# Tuning a minibinder against an RsbRD N-terminal domain

The target was an RsbT co-antagonist protein RsbRD N-terminal domain-containing protein from Polyangiaceae, possibly just one domain of it: MESWAAEVVELWKKNRIPLAERTLQALQQNPHVPVKSYTFEDFIQMVDGTGAMIAEELEARGSDVRDTWLNSVVPGILSQGQPLSALVGQVTMNAIVIYNLLVPLASEEHRAKIGSFIQNWYAKFNTDLVAVGLEYAKGG

The starting design was a 91-residue minibinder: SFMSYEESEKAREDFIEYLEKYGSPYAKKAIELLNEMKRNGLLNGRIARKYLERAESMKDSKDIEKLIKKFIRVAKILLSMKKPIQKMARQ

A model of the two together, with the target as the first chain:
């Protein structure tokens, strides 16, 4: 695993608490994704889960957690009536918060690569999320 | 492509049948996690199909055991997020 990738995995682990605090705070203030029942513990679980997705990919172990979340969890959420736009909004807000917290903490050597990785990973996640949501609308 | 509930259940059942025939302690744990995911509303047909196809392509029992252990790790990560997922779905 390349050194910048190892640093991403460590930044996620080391900063799990402020990541969870900031994403929950941002979500509570975002009118596109009203979340009334989420707790701090819920966001720790999501931060740890997302960190595990990224670690799986950066350690070249595949993307099974990410793919299952997109292809199985997302359709379940949509089937309960949640709009696709709310999910995209939540992912986008998470991307912004995570970028803004982690990139300044990255080593100067790796900062640009880590910033690019975070942006690209979330952009691809949203692209795939929209594709899954559109496919759900056709087959649903 | 989207997998219907019926297709998801068939794929899940096929993987469980494979794991039952395989019979190792890790295979039994994998079955427990497939059932726990279902009980918590976490559909698992697509990942079950993926893992069954991988397992059927393997010849070495050590490789199959590694694959089952990987499935167990993936399932545990997904189950660790079950509460926020359920809350997200209920909004």
């Amino acid at each position: 695993m390349e050194s910048w990738a190892a640093e991403v995995v460590e930044l996620w682990k080391k900063n799990r608490i402020p990541l969870a605090e900031r994403t929950l705070q941002a979500l509570q203030q975002n009118p596109h994704v009203p979340v009334k029942s989420y707790t701090f513990e819920d966001f720790i679980q999501m931060v740890d889960g997302t960190g595990a997705m990224i670690a799986e990919e950066l350690e070249a172990r595949g993307s099974d957690v990410r793919d299952t979340w997109l292809n199985s969890v997302v359709p379940g959420i949509l089937s309960q009536g949640q709009p696709l736009s709310a999910l995209v909004g939540q992912v986008t807000m998470n991307a912004i918060v995570i970028y803004n917290l982690l990139v300044p903490l990255a080593s100067e050597e790796h900062r640009a690569k880590i910033g690019s990785f975070i942006q690209n990973w979330y952009a691809k996640f949203n692209t795939d999320l929209v594709a899954v949501g559109l496919e759900y609308a056709k087959g649903g | 492509s989207f997998m219907s509930y019926e297709e998801s259940e068939k794929a899940r059942e096929d993987f469980i049948e494979y794991l039952e025939k395989y019979g190792s302690p890790y295979a039994k744990k994998a079955i427990e996690l497939l059932n726990e995911m279902k009980r918590n509303g976490l559909l698992n047909g697509r990942i079950a199909r993926k893992y069954l196809e991988r397992a059927e392509s393997m010849k070495d029992s050590k490789d199959i055991e590694k694959l089952i252990k990987k499935f167990i790790r993936v399932a545990k990560i997904l189950l660790s997020m079950k509460k926020p997922i359920q809350k997200m779905a209920r909004q």

The site was mostly helical. The binder's helix 4 lay across a nonpolar patch including target Met46, Val65, Trp69, Val73 and Ile77, flanked by target Asp42 at one end and Asp64 and Asp67 at the other. Helix 3 ran alongside, near target Thr68 and Asn71.

All structures and binding changes here came from a prediction model's assessment of each interface, not from measurement. Each mutant was built on and compared with the best design so far, called the reference. Mutations are always in the binder, and target residues are labelled as such.

## Lys70→Leu + Pro84→Arg

Lys70 formed a salt bridge with target Asp64 and hydrogen-bonded to the backbone of target Arg61. Pro84 rested against target Asp42, Gln45 and Met46.

With both replaced, binding was expected to fall sharply, and the pair was dropped. The model could not place the binder reliably, so there were no contacts to read. Losing the charge pair or crowding the proline's niche could each have been responsible.

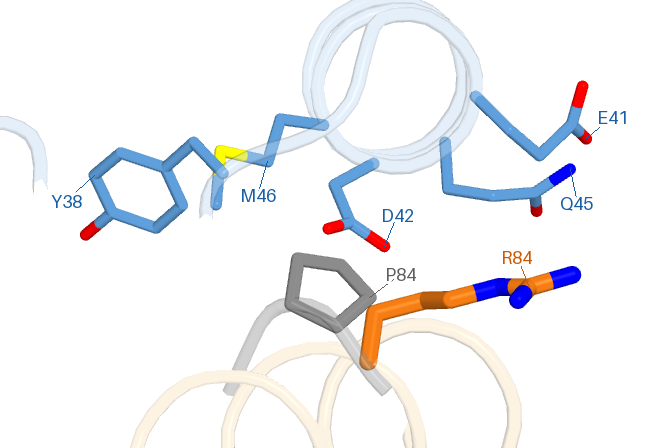
Pro84→Arg near target Asp42, Gln45 and Met46, with the old side chain gray, the new one orange and target residues blue. Here and below, any dashes link polar atoms that lie close in one sampled model; the text goes by what most predictions agree on, which may be fewer bonds.

## Tyr51→Phe + Lys70→Glu + Ala89→Ser

Tyr51 hydrogen-bonded to target Asp64, Lys70 paired with the same aspartate, and Ala89 touched target Ile77 and Gln80.

This mutant was predicted to underperform the reference badly and was discarded. Phe51 kept its contact but not the hydrogen bond, and Ser89 had no stable partner. Glu70 paired with target Arg61 but also sat near the like-charged target Glu56. Removing two polar partners of target Asp64 was a plausible cause.

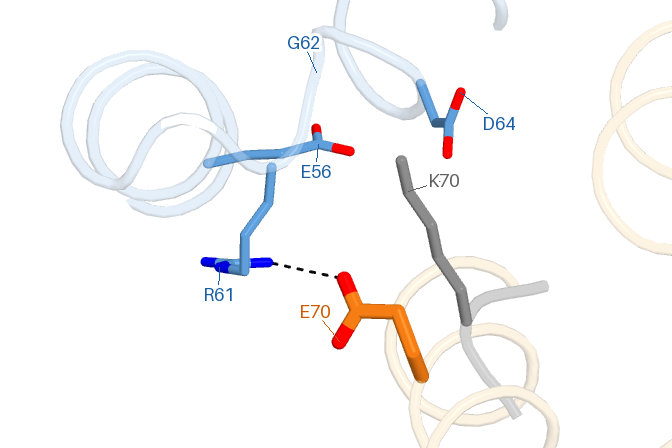
Lys70→Glu with target Glu56, Arg61 and Asp64.

## Leu43→Gly + Met88→Gln

Leu43 made a backbone hydrogen bond to target Ser72. Met88 nestled among target Tyr38, Trp69, Ile77 and Leu87.

Carrying these mutations, the design was predicted to be a weaker binder and was set aside. Gly43 only grazed the target. Gln88 hydrogen-bonded to target Tyr38 and Gln90 but left the other three hydrophobic neighbors. The new bonds may not have repaid the lost burial, though glycine could also have loosened the loop.

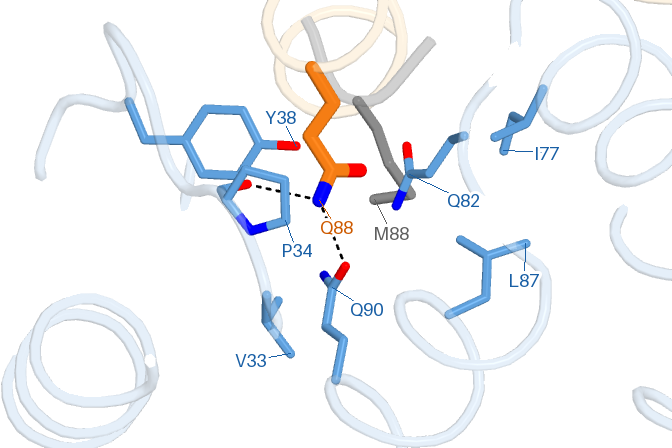
Met88→Gln with target Tyr38, Ile77, Leu87 and Gln90.

## Phe2→Asn + Lys87→Ile + Met88→Phe

Phe2 lay against target Pro75 and Tyr136, and Met88 filled its hydrophobic pocket. Lys87 formed a salt bridge with target Asp42 and a hydrogen bond to the backbone of target Ser37.

Introducing all three greatly decreased predicted affinity, so the reference stayed. Neither Ile87 nor Phe88 held a lasting contact, and Asn2 shifted to target Gly140. Isoleucine cannot supply lysine's polar interactions, which may have helped unseat this end of the helix.

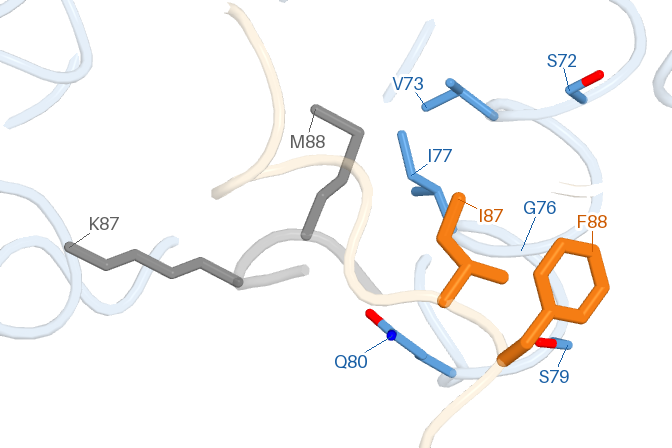
Met88→Phe + Lys87→Ile, with the old binder laid onto the new pose, near target Val73, Gly76, Ile77 and Gln80.

## Ile77→Val + Leu78→Ile

In the middle of helix 4, Ile77 touched target Ala52 and Val65, while Leu78 touched target Val65 and Thr68.

Binding was expected to increase, and this mutant became the reference. Val77 kept the same partners with a smaller side chain. Ile78 met target Thr68, Trp69 and Val73, and binder Ile85 picked up target Ile77. The β-branched pair probably fitted the nonpolar surface more closely, although neither mutation was tried alone.

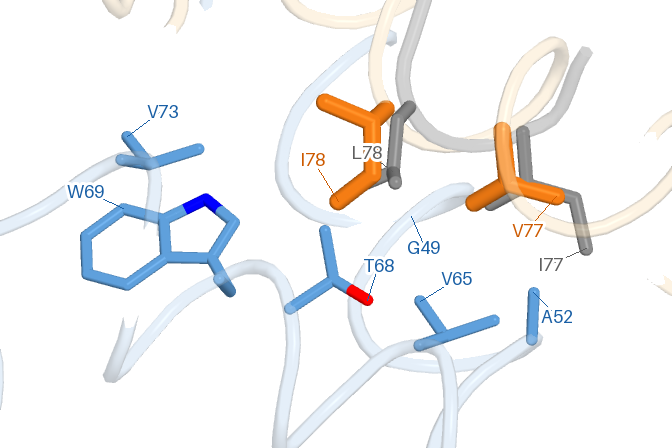
Leu78→Ile + Ile77→Val against target Ala52, Val65, Thr68, Trp69 and Val73.

## Met3→Pro + Gln91→Asn

Met3 had no regular partner. The C-terminal Gln91 touched target Pro34 and hydrogen-bonded to target Tyr38 and Gln82.

The mutant was predicted to perform like the reference and was not kept. Pro3 stayed off the target, and the shorter Asn91 only brushed it. The terminal hydrogen bonds apparently contributed little.

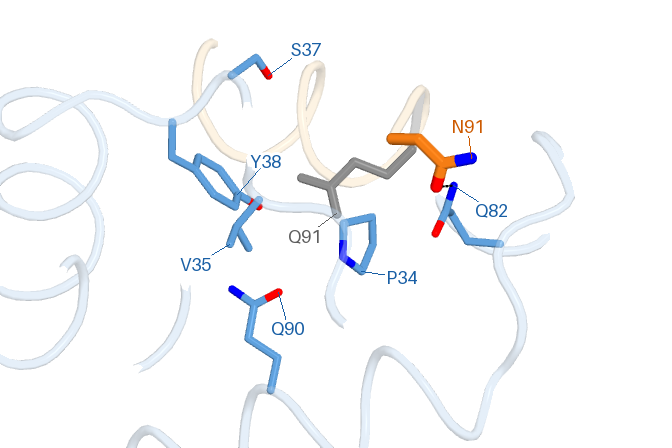
Gln91→Asn near target Pro34, Ser37, Tyr38 and Gln82.

## Arg54→Lys + Ala89→Ile + Gln91→Glu

Arg54 formed a salt bridge with target Asp64. Ala89 touched target Ile77 and Gln80, and Gln91 bonded to target Tyr38 and Gln82.

With these changes, modelled binding was about the same, and the reference stood. Lys54 lost the bridge, Ile89 moved to target Gly76, and Glu91 hydrogen-bonded to target Ser37. The Arg54 bridge seemed dispensable, perhaps because binder Lys70 still served that aspartate.

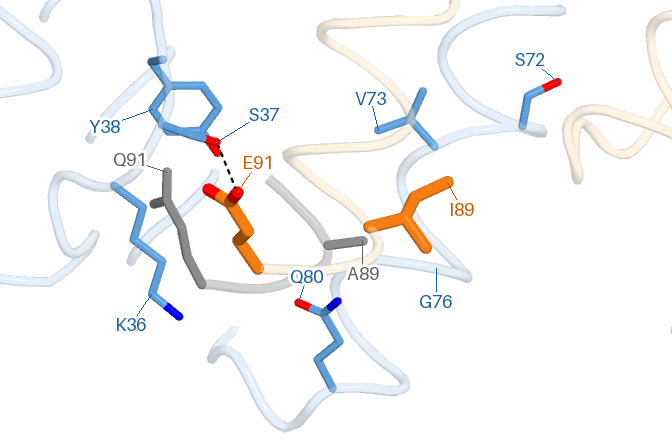
Gln91→Glu + Ala89→Ile with target Ser37, Tyr38, Gly76 and Gln80.

## Leu34→Phe + Phe71→Tyr + Arg90→Lys

Leu34 in helix 2 and Phe71 in helix 4 made no persistent target contact. Arg90 just skimmed target Gln82.

Introducing the three increased predicted affinity, making this the new reference. None gained a contact of its own. Elsewhere, binder Leu42 and Asn44 formed backbone hydrogen bonds with target Ser72, and Asn44 also bonded to the backbone of target Asn71. Binder Lys50 lost its bridge to target Asp64. Altered internal packing may have repositioned the loop, but the mutated residues' own contacts did not explain the gain.

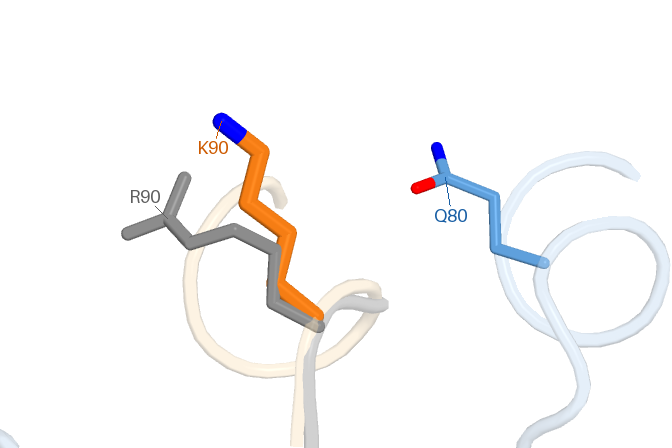
Arg90→Lys near target Gln80.

## Ala89→Pro + Lys90→Met

Ala89 sat against target Ile77 and Gln80, while Lys90 made only glancing contact with target Gln82.

Binding was expected to decrease, and the pair was rejected. Neither new residue engaged the target, and binder Ile78 and Pro84 lost contacts too. Proline lacks the backbone NH that a helix uses for hydrogen bonding, so it may have distorted the last turn.

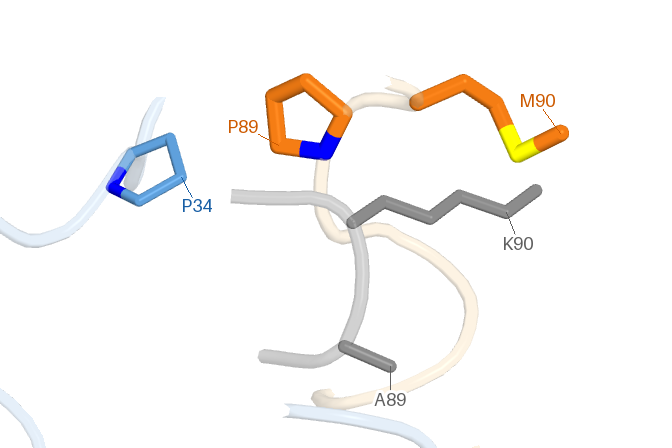
Ala89→Pro + Lys90→Met, with the old binder laid onto the new pose, near target Pro34.

## Arg39→Lys + Ser57→Ala

Arg39 in helix 2 and Ser57 in helix 3 had no steady partners on the target.

The mutant was predicted to match the reference, which was retained. Both new residues also stayed clear of the target, as might be expected of mild changes outside the interface.

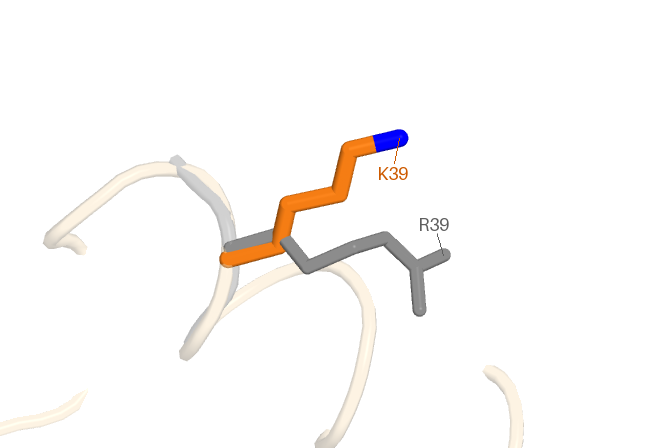
Arg39→Lys, with no target residue close enough to be drawn.

## Ser1→Ala + Lys83→Glu

Ser1 hydrogen-bonded through its backbone to target Glu135. Lys83 lay at the fringe of target Asp42 and Gln45.

Carrying both, the binder was predicted to be about as strong as before, and neither was adopted. Ala1 kept the bond, which needed no particular side chain. Glu83 remained peripheral, probably too loosely engaged for the charge reversal to matter.

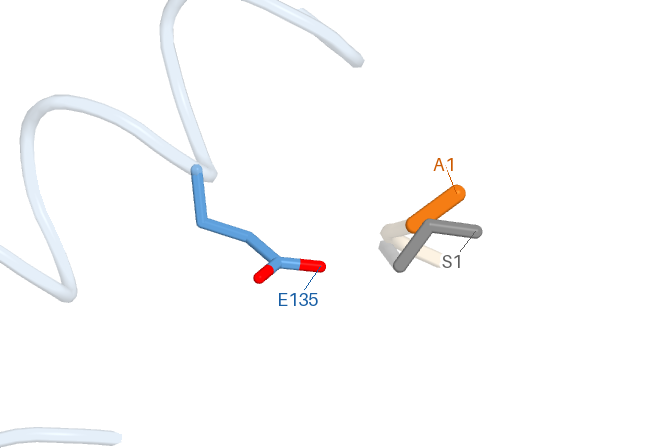
Ser1→Ala beside target Glu135.

## Phe2→Val + Ala89→Met

Phe2 touched target Pro75, Glu135 and Tyr136. Ala89 touched target Ile77 and Gln80.

These mutations left computed affinity essentially unchanged and were not carried forward. Val2 reached only target Gly139, while Met89 kept alanine's partners and added target Gly76. Either both positions were tolerant or a loss and a gain cancelled.

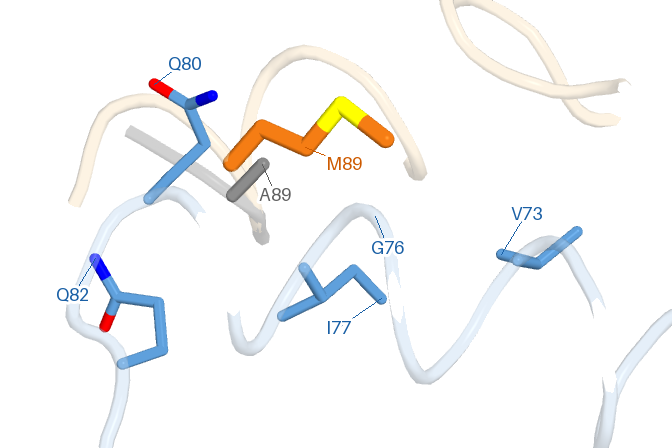
Ala89→Met against target Gly76, Ile77 and Gln80.

## Tyr5→Lys + Glu20→Lys + Gln91→Asn

Tyr5 and Glu20, both in helix 1, did not engage the target. Gln91 contacted target Pro34, Tyr38 and Gln82.

Binding was expected to stay level, so the reference held. The lysines found no partners, and Asn91 kept only a hydrogen bond to target Gln82. Positive charge away from the site seemed to offer nothing.

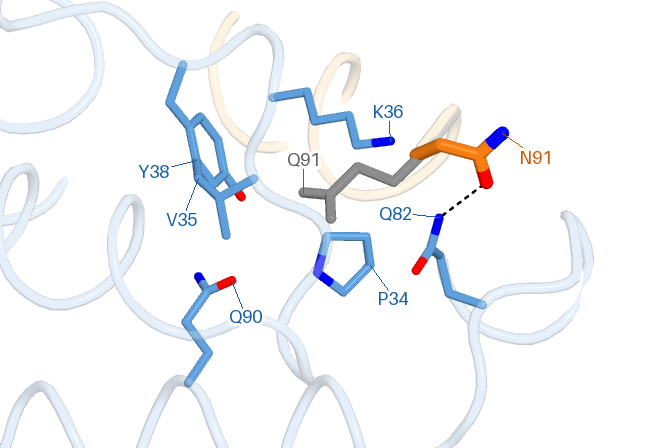
Gln91→Asn with target Pro34, Tyr38 and Gln82.

## Asn35→Glu + Arg54→Ala + Gln91→Asn

Asn35 was off the interface, Arg54 paired with target Asp64, and Gln91 bonded to target Tyr38 and Gln82.

In the prediction, this mutant performed much like the reference and was passed over. Glu35 and Ala54 had no stable contacts, and Asn91 leaned on target Lys36 and Gln82. Binder Lys70 also lost its hydrogen bond to target Arg61. That bond and the Arg54 bridge both looked expendable.

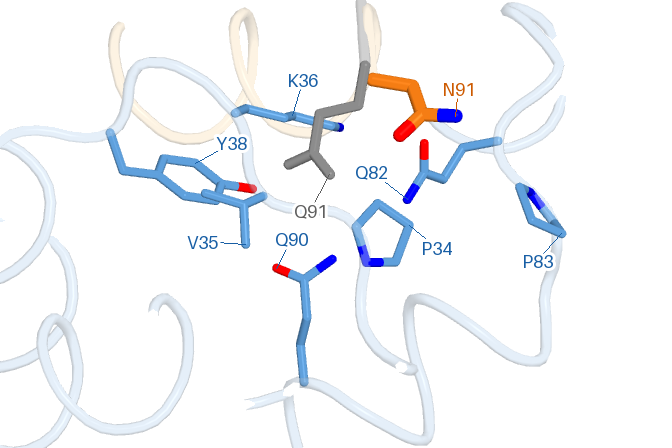
Gln91→Asn near target Lys36, Tyr38 and Gln82.

## Asn44→His + Met88→Phe

Asn44 hydrogen-bonded to target Asn71 and Ser72. In this reference, Met88 touched target Ile77 and Leu87.

With this pair, the design was predicted to bind about equally well, and the reference was kept. His44 held the backbone bond to target Ser72 and traded the Asn71 bond for contact with target Pro75. Phe88 kept methionine's partners and added target Tyr38, Gln82, Ala86 and Gln90, yet the broader contact brought no net gain. The pocket could apparently take a ring, so the earlier Phe88 mutant probably suffered from its other mutations or its different background.

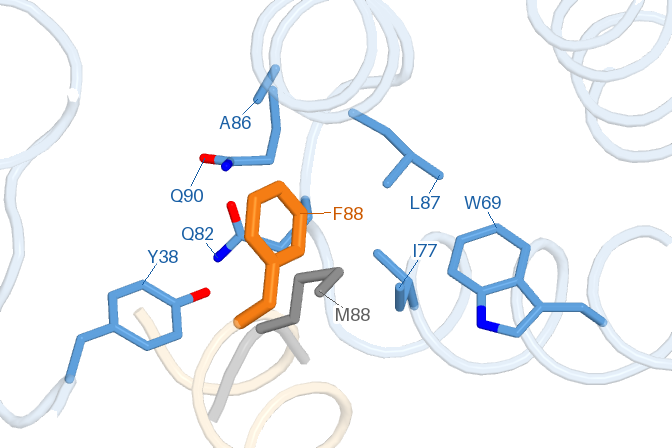
Met88→Phe among target Tyr38, Ile77, Gln82, Ala86, Leu87 and Gln90.

## Leu42→Lys + Met81→Ala

Leu42 made a backbone hydrogen bond to target Ser72. Met81 lay over target Gly49, between target Met46 and Trp69.

Introducing both cut predicted affinity severely, and they were discarded. No trustworthy binding mode emerged. Alanine would leave the hollow over the glycine unfilled, a likely cause, though Lys42 could also have disturbed the loop.

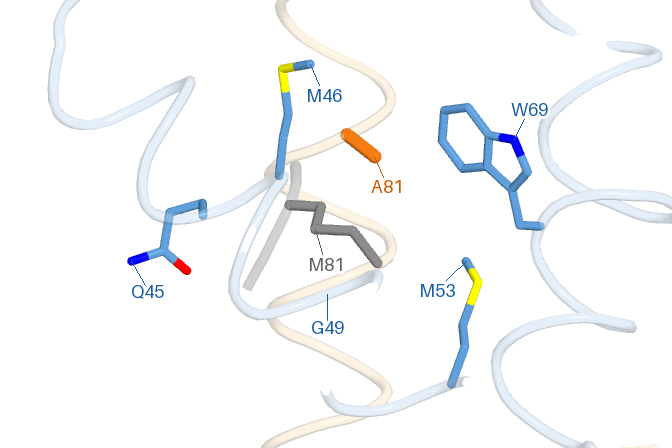
Met81→Ala with target Met46, Gly49 and Trp69.

## The best design

The best design carried Leu34→Phe + Phe71→Tyr + Ile77→Val + Leu78→Ile + Arg90→Lys. It had a confidently modelled interface and was predicted to bind far better than the start.

Its sequence was: SFMSYEESEKAREDFIEYLEKYGSPYAKKAIELFNEMKRNGLLNGRIARKYLERAESMKDSKDIEKLIKKYIRVAKVILSMKKPIQKMAKQ

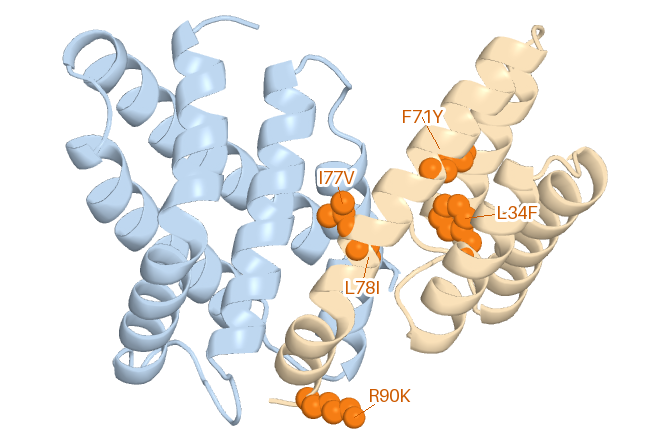
The whole final complex, with the target pale blue, the binder pale orange and side chains that differ from the start as orange spheres.

## What this target wants from a binder

The predictions favored a closely fitted nonpolar face on helix 4. Binder Val74, Val77, Ile78, Met81, Pro84 and Ile85 covered the patch around target Met46, Val65, Trp69 and Val73. β-branched residues suited positions 77 and 78, while position 88 accepted methionine or phenylalanine near target Ile77 and Leu87.

At the ends of that face, they favored keeping binder Lys70 opposite target Asp64 and binder Lys87 opposite target Asp42. The better models also had the binder's loop at positions 42–44 hydrogen-bonded to target Asn71 and Ser72. Binder positions 54, 83 and 91 were forgiving, and position 89 took alanine, isoleucine or methionine.

The changes to avoid were removing either flanking lysine, shrinking Met81, or putting arginine at 84, glutamine at 88, glycine at 43 or proline at 89. Each appeared only alongside other mutations, so these are cautions inferred from combinations.